Client: The site on this OmpR/PhoB-type domain protein from Alicyclobacillus mixes greasy helical surfaces with acidic and basic side chains. How does a nanobody cover the former while accommodating the latter?

The target sequence: MRSGKEILLSDMEFRLLDELFRKRNQIVPTSDLIYALWNTVPTACRANLANLIYRLRNHLGDRSLIVSVHGVGYMLRVSQDYLERIVNQMVTMVVA

The starting nanobody: EVQLVESGGGLVQAGGSLRLSCVASGITGSIDFMAWYRQPPGNERDWVATIVYEFTKYADSVKGRFTVSRDNAKNTLYLQMNSLEPEDTATYYCWDYYRDIWGQGTLVTVSS

Modelled complex:
């Protein structure tokens, strides 16, 4: 059991993370994300996406990792520091 | 349901090699945040290696001897273990970090 805190991602959160990571350090347009996640027109699901981004930010443990660019889209920032933090969390979060 | 199943363990002489597999089934996404742990008999689980997308990190005790890799087409995680030592004897587990699931383990015994 990890440290007693829940860090599980839902299926949709995991899919969102995958989309953002595939184009990491680049702004992914809202329309591309909505199409990838819900296979629908860009004007639908904007609130759903915003809520999903909010939940993913919380579960990643650092809200600054996902940048919102108003009117454009979202970007996952991936740096060496980010990767080291995730790897270190994976090393330190296991309780035997 | 999502399951991880390890295989490839067995008895091997010191200096030998083994390749472990961890097959993920029932997933709708990738296995991009994965780790290998091992539990020596009578001891706690120890971290062995982590793979996050293309980035890898290893415990000092296995650096240069073990290599973690992934085959996305088969949803399979691998651990290539070379130059095995008796101290590597353990049950080896794969772990999916974000889904928080573990495999059942595969036993590796390294004889002196």
């Amino acid at each position: 059991m990890r440290s007693g805190k829940e860090i599980l991602l839902s299926d949709m959160e995991f899919r969102l993370l995958d989309e953002l990571f595939r184009k990491r350090n680049q702004i992914v347009p809202t329309s591309d994300l909505i199409y990838a996640l819900w296979n629908t027109v860009p004007t639908a699901c904007r609130a759903n996406l915003a809520n999903l981004i909010y939940r993913l930010r919380n579960h990643l443990g650092d809200r600054s990792l996902i940048v919102s660019v108003h009117g454009v889209g979202y970007m996952l920032r991936v740096s060496q520091d980010y990767l080291e933090r995730i790897v270190n969390q994976m090393v330190t979060m296991v309780v035997a | 349901e999502v399951q991880l199943v390890e295989s490839g363990g067995g008895l091997v002489q010191a200096g030998g090699s083994l390749r472990l597999s961890c097959v993920a089934s029932g997933i709708t996404g990738s296995i991009d945040f994965m780790a290998w742990y091992r539990q020596p008999p009578g001891n706690e689980r120890d971290w062995v290696a982590t793979i996050v997308y293309e980035f890898t990190k290893y415990a000092d005790s296995v650096k240069g001897r073990f290599t973690v890799s992934r085959d996305n087409a088969k949803n399979t995680l691998y651990l290539q273990m070379n130059s095995l030592e008796p101290e590597d004897t353990a049950t080896y587990y794969c772990w999916d970090y974000y889904r928080d699931i573990w495999g059942q383990g595969t036993l590796v015994t390294v004889s002196s």

Consultant: Take it one step at a time, comparing each variant with the parent, the best design so far. All structures and outcomes here come from computation, so real binding may differ. Numbering runs sequentially along each chain, without an antibody scheme. Mutations are always in the binder, and the residues they touch are the target's.

Client: Lys57 in CDR2 rests on Val87 and hydrogen-bonds to Asn88. True or false: Lys57 to Asn binds less tightly than the parent.

Consultant: True, predicted binding is weaker, and the parent stays. No reliable pose emerges, but Asn may be too short to cover Val87 as the lysine stem does.

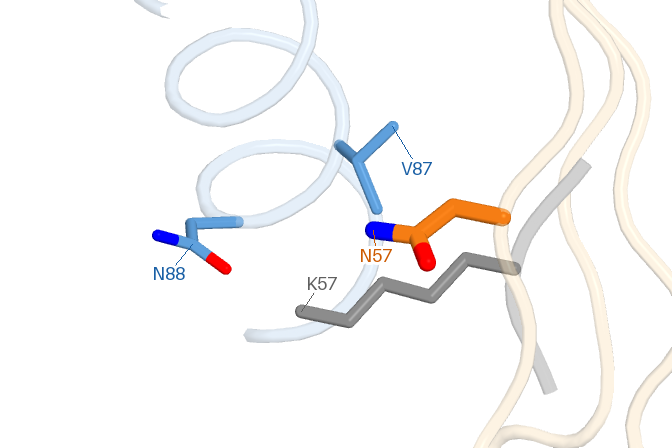
Lys57 to Asn beside Val87 and Asn88, with the old side chain gray, the new one orange and target residues blue. These views use one predicted model apiece and draw its polar contacts as dashes; the discussion ignores those that don't recur across predictions.

Client: Phe33 in CDR1 lies against Phe14, Leu17, Ile86 and Met90. Is Phe33 to Leu a neutral change?

Consultant: No, it is predicted to be detrimental. The binder's placement is uncertain, so there are no contacts to explain why. Staying hydrophobic is apparently not enough.

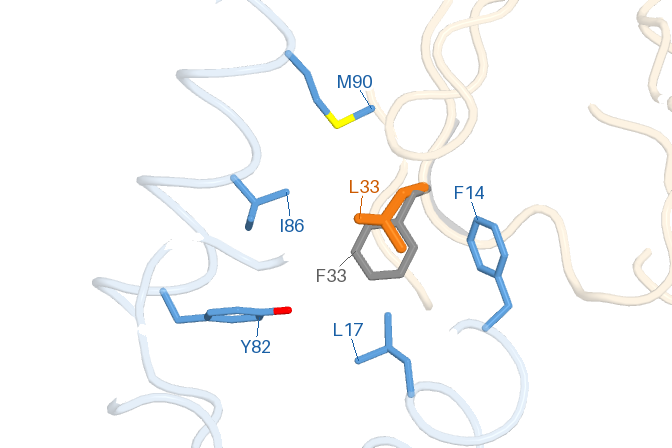
Phe33 to Leu among Phe14, Leu17, Ile86 and Met90.

Client: Arg99 in CDR3 leans on Phe14. Evaluate the effect of Arg99 to Leu.

Consultant: Predicted affinity decreases, with no dependable pose. Arginine can lay its flat, charged end against a ring and reach polar groups, and leucine probably cannot replace that combination.

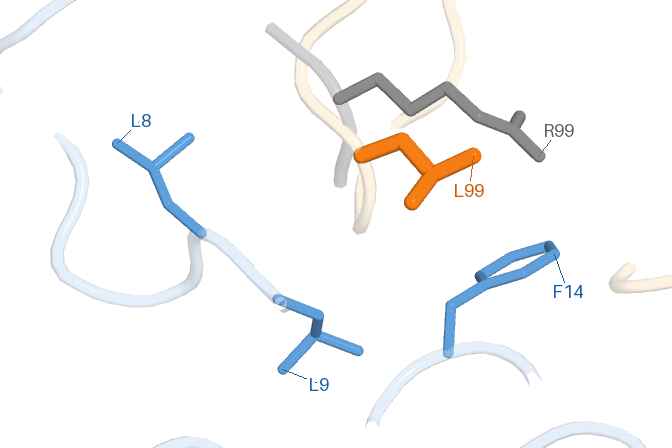
Arg99 to Leu near Leu8, Leu9 and Phe14.

Client: Return to Phe33 and its patch around Phe14 and Met90. Is the binder worse after Phe33 to Arg?

Consultant: Yes, it is predicted to bind far worse. The pose is unresolved, though burying a charge among those nonpolar side chains is a plausible cost.

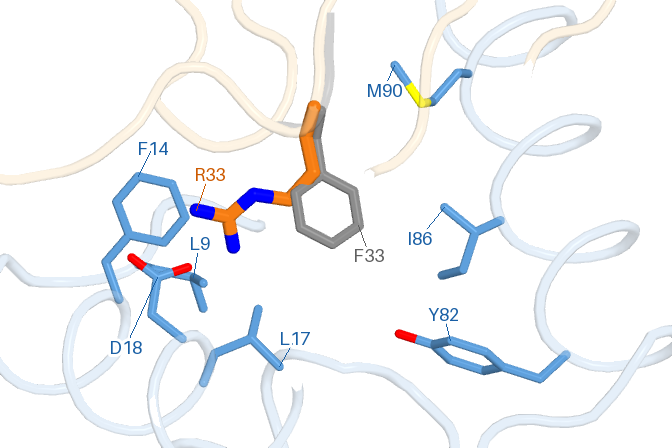
Phe33 to Arg, laid onto the parent's pose, near Phe14, Leu17, Asp18 and Met90.

Client: At that same patch, does Phe33 to Ala bind more tightly than the parent?

Consultant: No, predicted binding is essentially unchanged, so Phe stays. Ala only grazes Met90. The binder's Tyr37 loses its hydrogen bond to the target's Val91 backbone but gains Met93 and Val95, and the binder's Arg45 also reaches Val95. These framework contacts may compensate. The ring seems dispensable, although the contacts leave unexplained why Ala fares better than Leu.

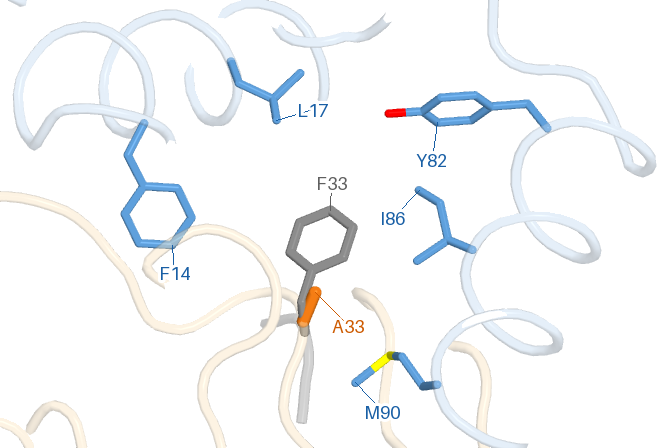
Phe33 to Ala facing Phe14, Leu17, Ile86 and Met90.

Client: Tyr98 in CDR3 touches Leu9 and Leu17, and makes a backbone-to-backbone hydrogen bond with Leu9. True or false: Tyr98 to Met binds less tightly.

Consultant: True, according to the prediction. Met touches Leu9 and Phe14 but loses Leu17 and the backbone bond, and the binder's Tyr37 lets go of the target's Val91 backbone. A rigid ring probably fills this space better than a flexible chain.

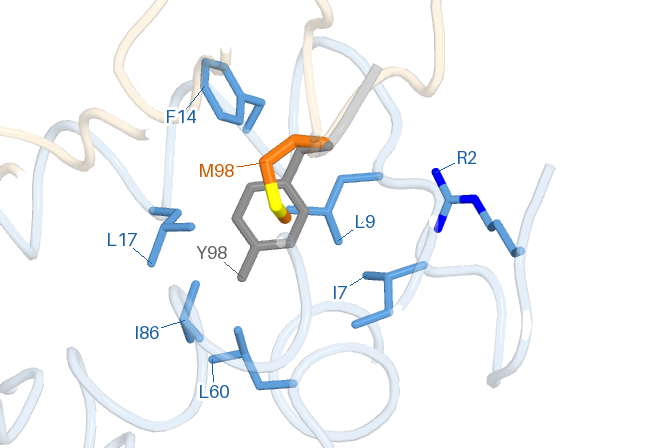
Tyr98 to Met near Leu9, Phe14 and Leu17.

Client: Consider Phe33 to Leu, Tyr53 to Leu and Tyr98 to Ala together. Phe33 and Tyr98 both touch Leu17, while Tyr53 in CDR2 hydrogen-bonds to Asp18 and rests on Phe21. Is the combination neutral?

Consultant: No, it is predicted to be detrimental, and yields no trustworthy pose. Three aromatic rings go at once, so the blame cannot be divided, though Leu33 is already unfavorable alone.

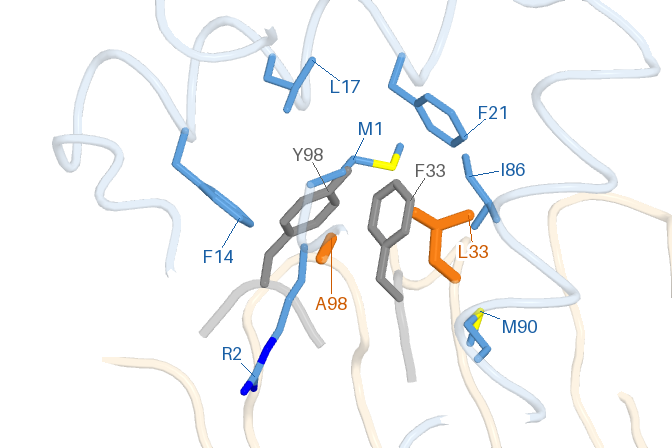
Tyr98 to Ala and Phe33 to Leu near Phe14, Leu17, Phe21 and Met90.

Client: Asp32 in CDR1 sits close to the target's Asp18. Evaluate Asp32 to Asn.

Consultant: Predicted affinity increases, and this becomes the parent. Asn32 hydrogen-bonds to Asp18, and the binder's Thr28 gains a hydrogen bond to the target's Asp11. The amide keeps nearly the same shape while likely turning repulsion between two acids into attraction.

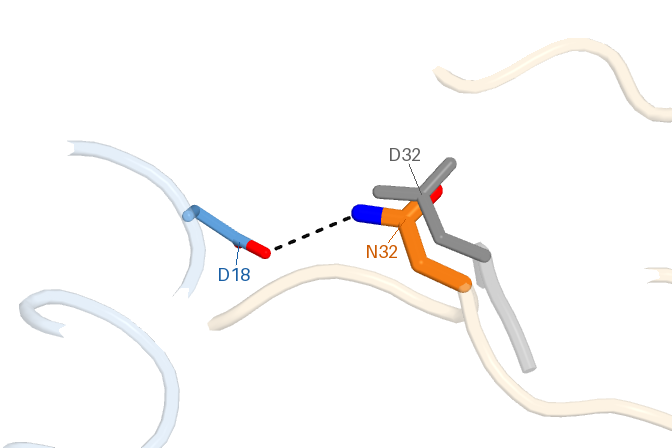
Asp32 to Asn beside Asp18.

Client: Trp95 in CDR3 contacts Arg2, Met90 and Val94. Is the binder worse after Trp95 to Met?

Consultant: Yes, far worse in the prediction. Met barely reaches Val94, and the pose shifts. The binder's Phe33 gains contact with the target's Phe14, Asp18 and Phe21, but the binder's Thr28, Ser30 and Asn32 lose their hydrogen bonds to the target's Asp11 or Asp18. In this parent, the large ring may brace the orientation those bonds need.

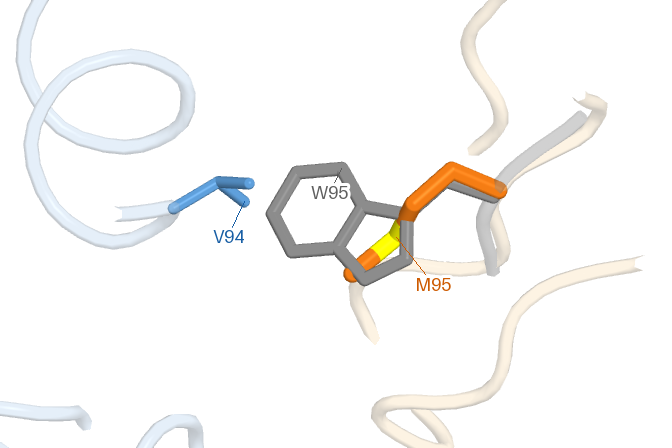
Trp95 to Met near Val94, with the old binder laid onto the new pose.

Client: Tyr53 pairs with Asp18 and lies on Phe21. Does Tyr53 to Arg bind more tightly?

Consultant: No, predicted binding is much weaker, with no credible pose. Arginine could in principle pair with Asp18, but it may cover Phe21 poorly, and the target's Arg22 and Arg24 could repel it.

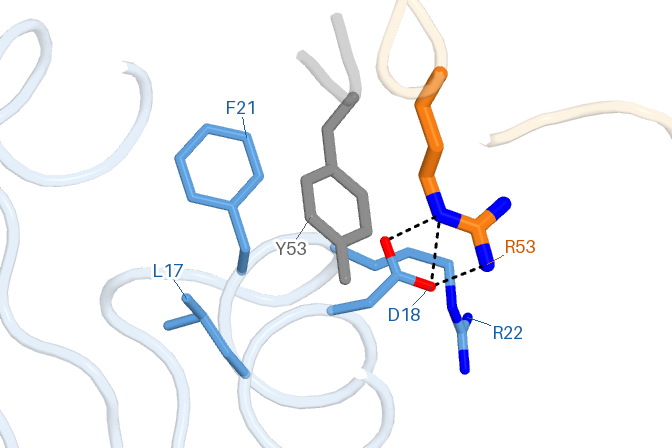
Tyr53 to Arg near Asp18, Phe21 and Arg22.

Client: With the same Asp18 and Phe21 contacts at stake, true or false: Tyr53 to Val binds less tightly.

Consultant: True, it is expected to bind less tightly. Val keeps Phe21 but cannot hydrogen-bond to Asp18, and the binder's Thr28 loses its bond to the target's Asp11. Tyrosine seems to suit this spot by offering both a ring and a hydroxyl.

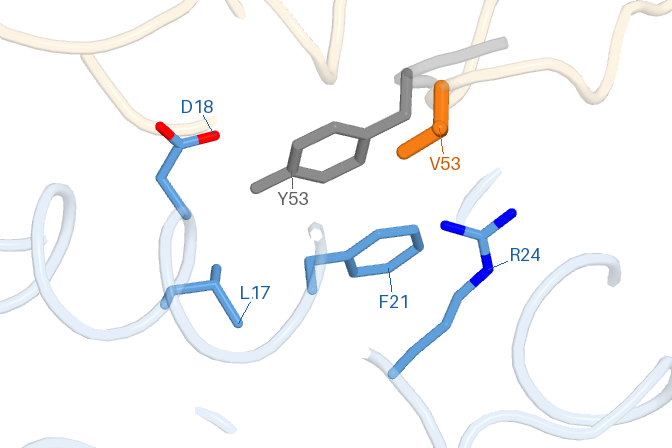
Tyr53 to Val near Asp18 and Phe21.

Client: Asp96 in CDR3 has no consistent contact with the target. Is Asp96 to Leu neutral?

Consultant: No, it is predicted to be beneficial, and it joins Asn32 in the parent. Leu96 settles against Phe14, so the gain plausibly comes from replacing an idle charge with a nonpolar contact. The binder's Phe33 also trades the target's Leu17 and Ile86 for Phe14 and Phe21.

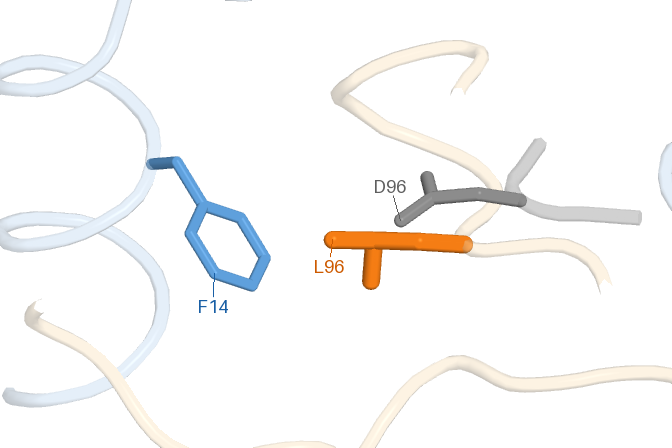
Asp96 to Leu beside Phe14.

Client: Evaluate Thr28 to Glu, Phe33 to Trp and Arg99 to Tyr together. Thr28 in CDR1 hydrogen-bonds to Asp11 and touches Arg15, and Phe33 contacts Phe14 and Phe21. Arg99 now forms a salt bridge with Asp11, bonds to the Leu9 backbone and touches Ser10 and Phe14.

Consultant: Predicted affinity decreases sharply. The pose moves, and neither Glu28 nor Tyr99 holds a steady contact. Trp33 touches Phe14, Leu17 and Met90 and bonds to Asp18, but the binder's Tyr37 loses its bonds to the target's Met90 and Val91 backbone. Taking away Asp11's partners while adding an acid nearby may hurt, though no mutation is isolated.

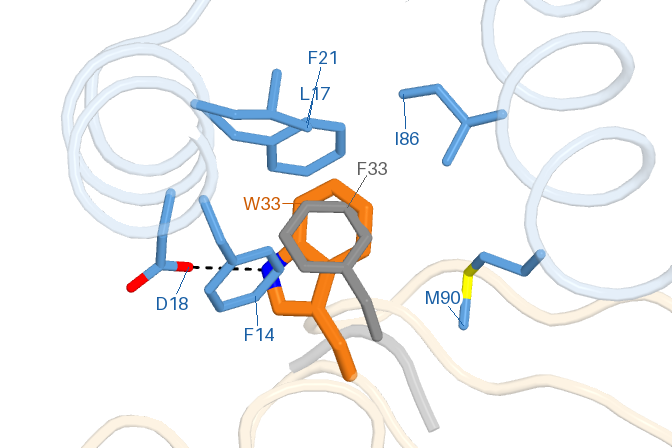
Phe33 to Trp among Phe14, Leu17, Asp18 and Met90.

Client: Lys57 still contacts Val87 and Asn88. Is the binder worse after Lys57 to Tyr?

Consultant: No, it is predicted to bind about the same, and Lys stays. Tyr keeps Val87 and gives up the Asn88 bond, while other contacts come and go. Set beside the Asn variant, this suggests that covering Val87 matters more than the charge or that bond.

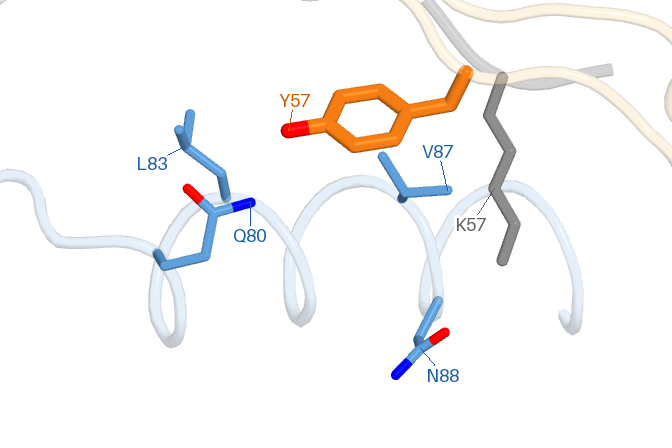
Lys57 to Tyr near Val87 and Asn88.

Client: Tyr98 now touches Ile7, Leu9, Phe14 and Leu17, with its backbone bond to Leu9. Does Tyr98 to Leu bind more tightly?

Consultant: No, predicted binding is weaker. Leu keeps the backbone bond and the other side-chain contacts but misses Leu17. Met misses it too, so the ring's reach probably matters.

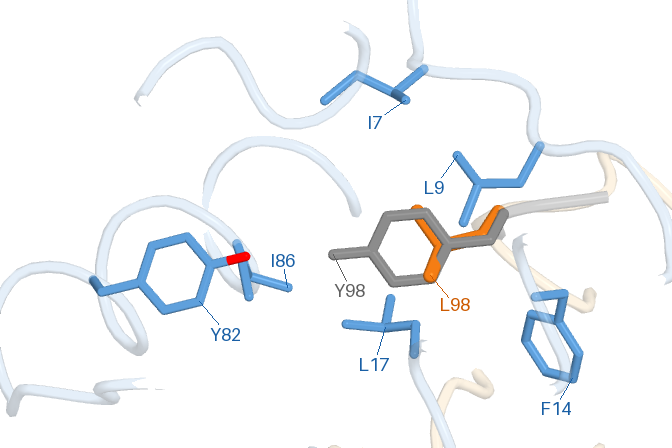
Tyr98 to Leu among Ile7, Leu9, Phe14 and Leu17.

Client: Take Trp95 to Met, Tyr97 to Pro and Asp100 to His, all in CDR3. Trp95 now contacts Met90 and Met93. Tyr97 touches Glu6, Gln89 and Met90, hydrogen-bonding to Gln89. Asp100 forms a salt bridge with Arg2 but sits near Glu6. True or false: this variant binds less tightly.

Consultant: False, it is predicted to bind more tightly and becomes the parent. The pose shifts, with Met95 on Met93 and Pro97 on Met90. His100 touches Glu6 and Leu8 and hydrogen-bonds to the Ile7 backbone. Removing an acid beside Glu6 may help, and proline may stiffen the loop, but neither can be credited individually. Met95 alone is very unfavorable in an earlier parent, so its effect seems to depend on its surroundings.

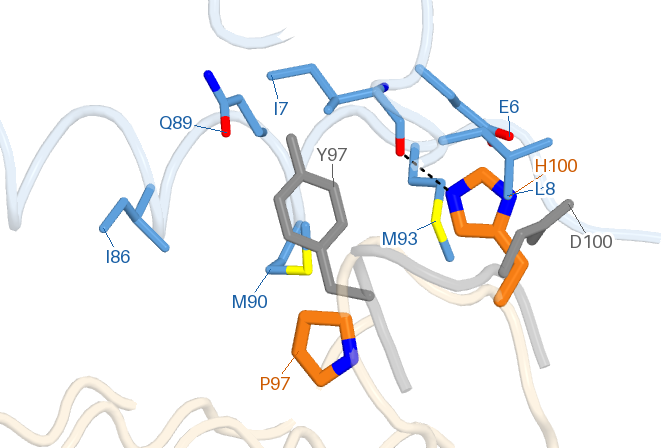
Asp100 to His and Tyr97 to Pro near Glu6, Ile7, Leu8 and Met90.

Client: Which design is best overall?

Consultant: That one, carrying Asn32, Met95, Leu96, Pro97 and His100. Its interface is confidently modelled, and its predicted binding is far better than the starting nanobody's.

Its sequence: EVQLVESGGGLVQAGGSLRLSCVASGITGSINFMAWYRQPPGNERDWVATIVYEFTKYADSVKGRFTVSRDNAKNTLYLQMNSLEPEDTATYYCMLPYRHIWGQGTLVTVSS

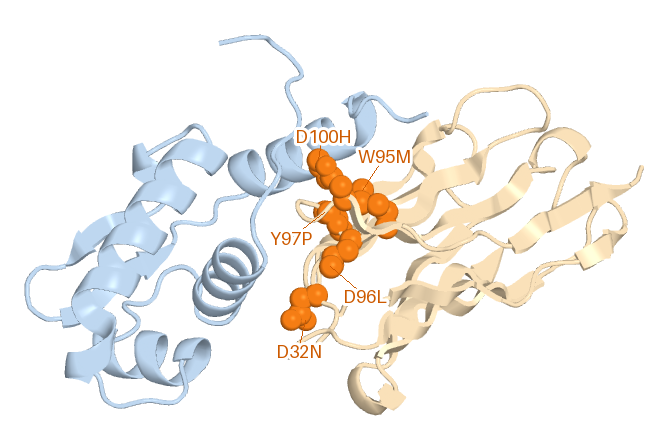
The final complex, with the target pale blue, the binder pale orange and the side chains that differ from the start as orange spheres.

Client: So what does this target want from a binder?

Consultant: The predictions favor nonpolar cover for its hydrophobic surfaces and complementary partners for its acids. On the binder, that means Leu96 against the target's Phe14, and an aromatic Tyr98 reaching Leu17 while bonding to the Leu9 backbone. Asn32 and Tyr53 offer hydrogen bonds to the target's Asp18, with Tyr53 also covering Phe21. Arg99 pairs with the target's Asp11, and position 57 needs enough side chain to cover Val87.

The binder's framework residues Tyr37, Trp47 and Trp102 rest along the target's helix and tail from Val87 to Val95, though their importance is untested. Met95, Pro97 and His100 are favored as a set.

The predictions argue against an acid facing the target's Asp18, Arg at binder positions 33 or 53, and aliphatic replacements at 53, 98 or 99. Position 33 tolerates Ala but not Leu, and Trp95 is best left in place unless its neighbors change with it.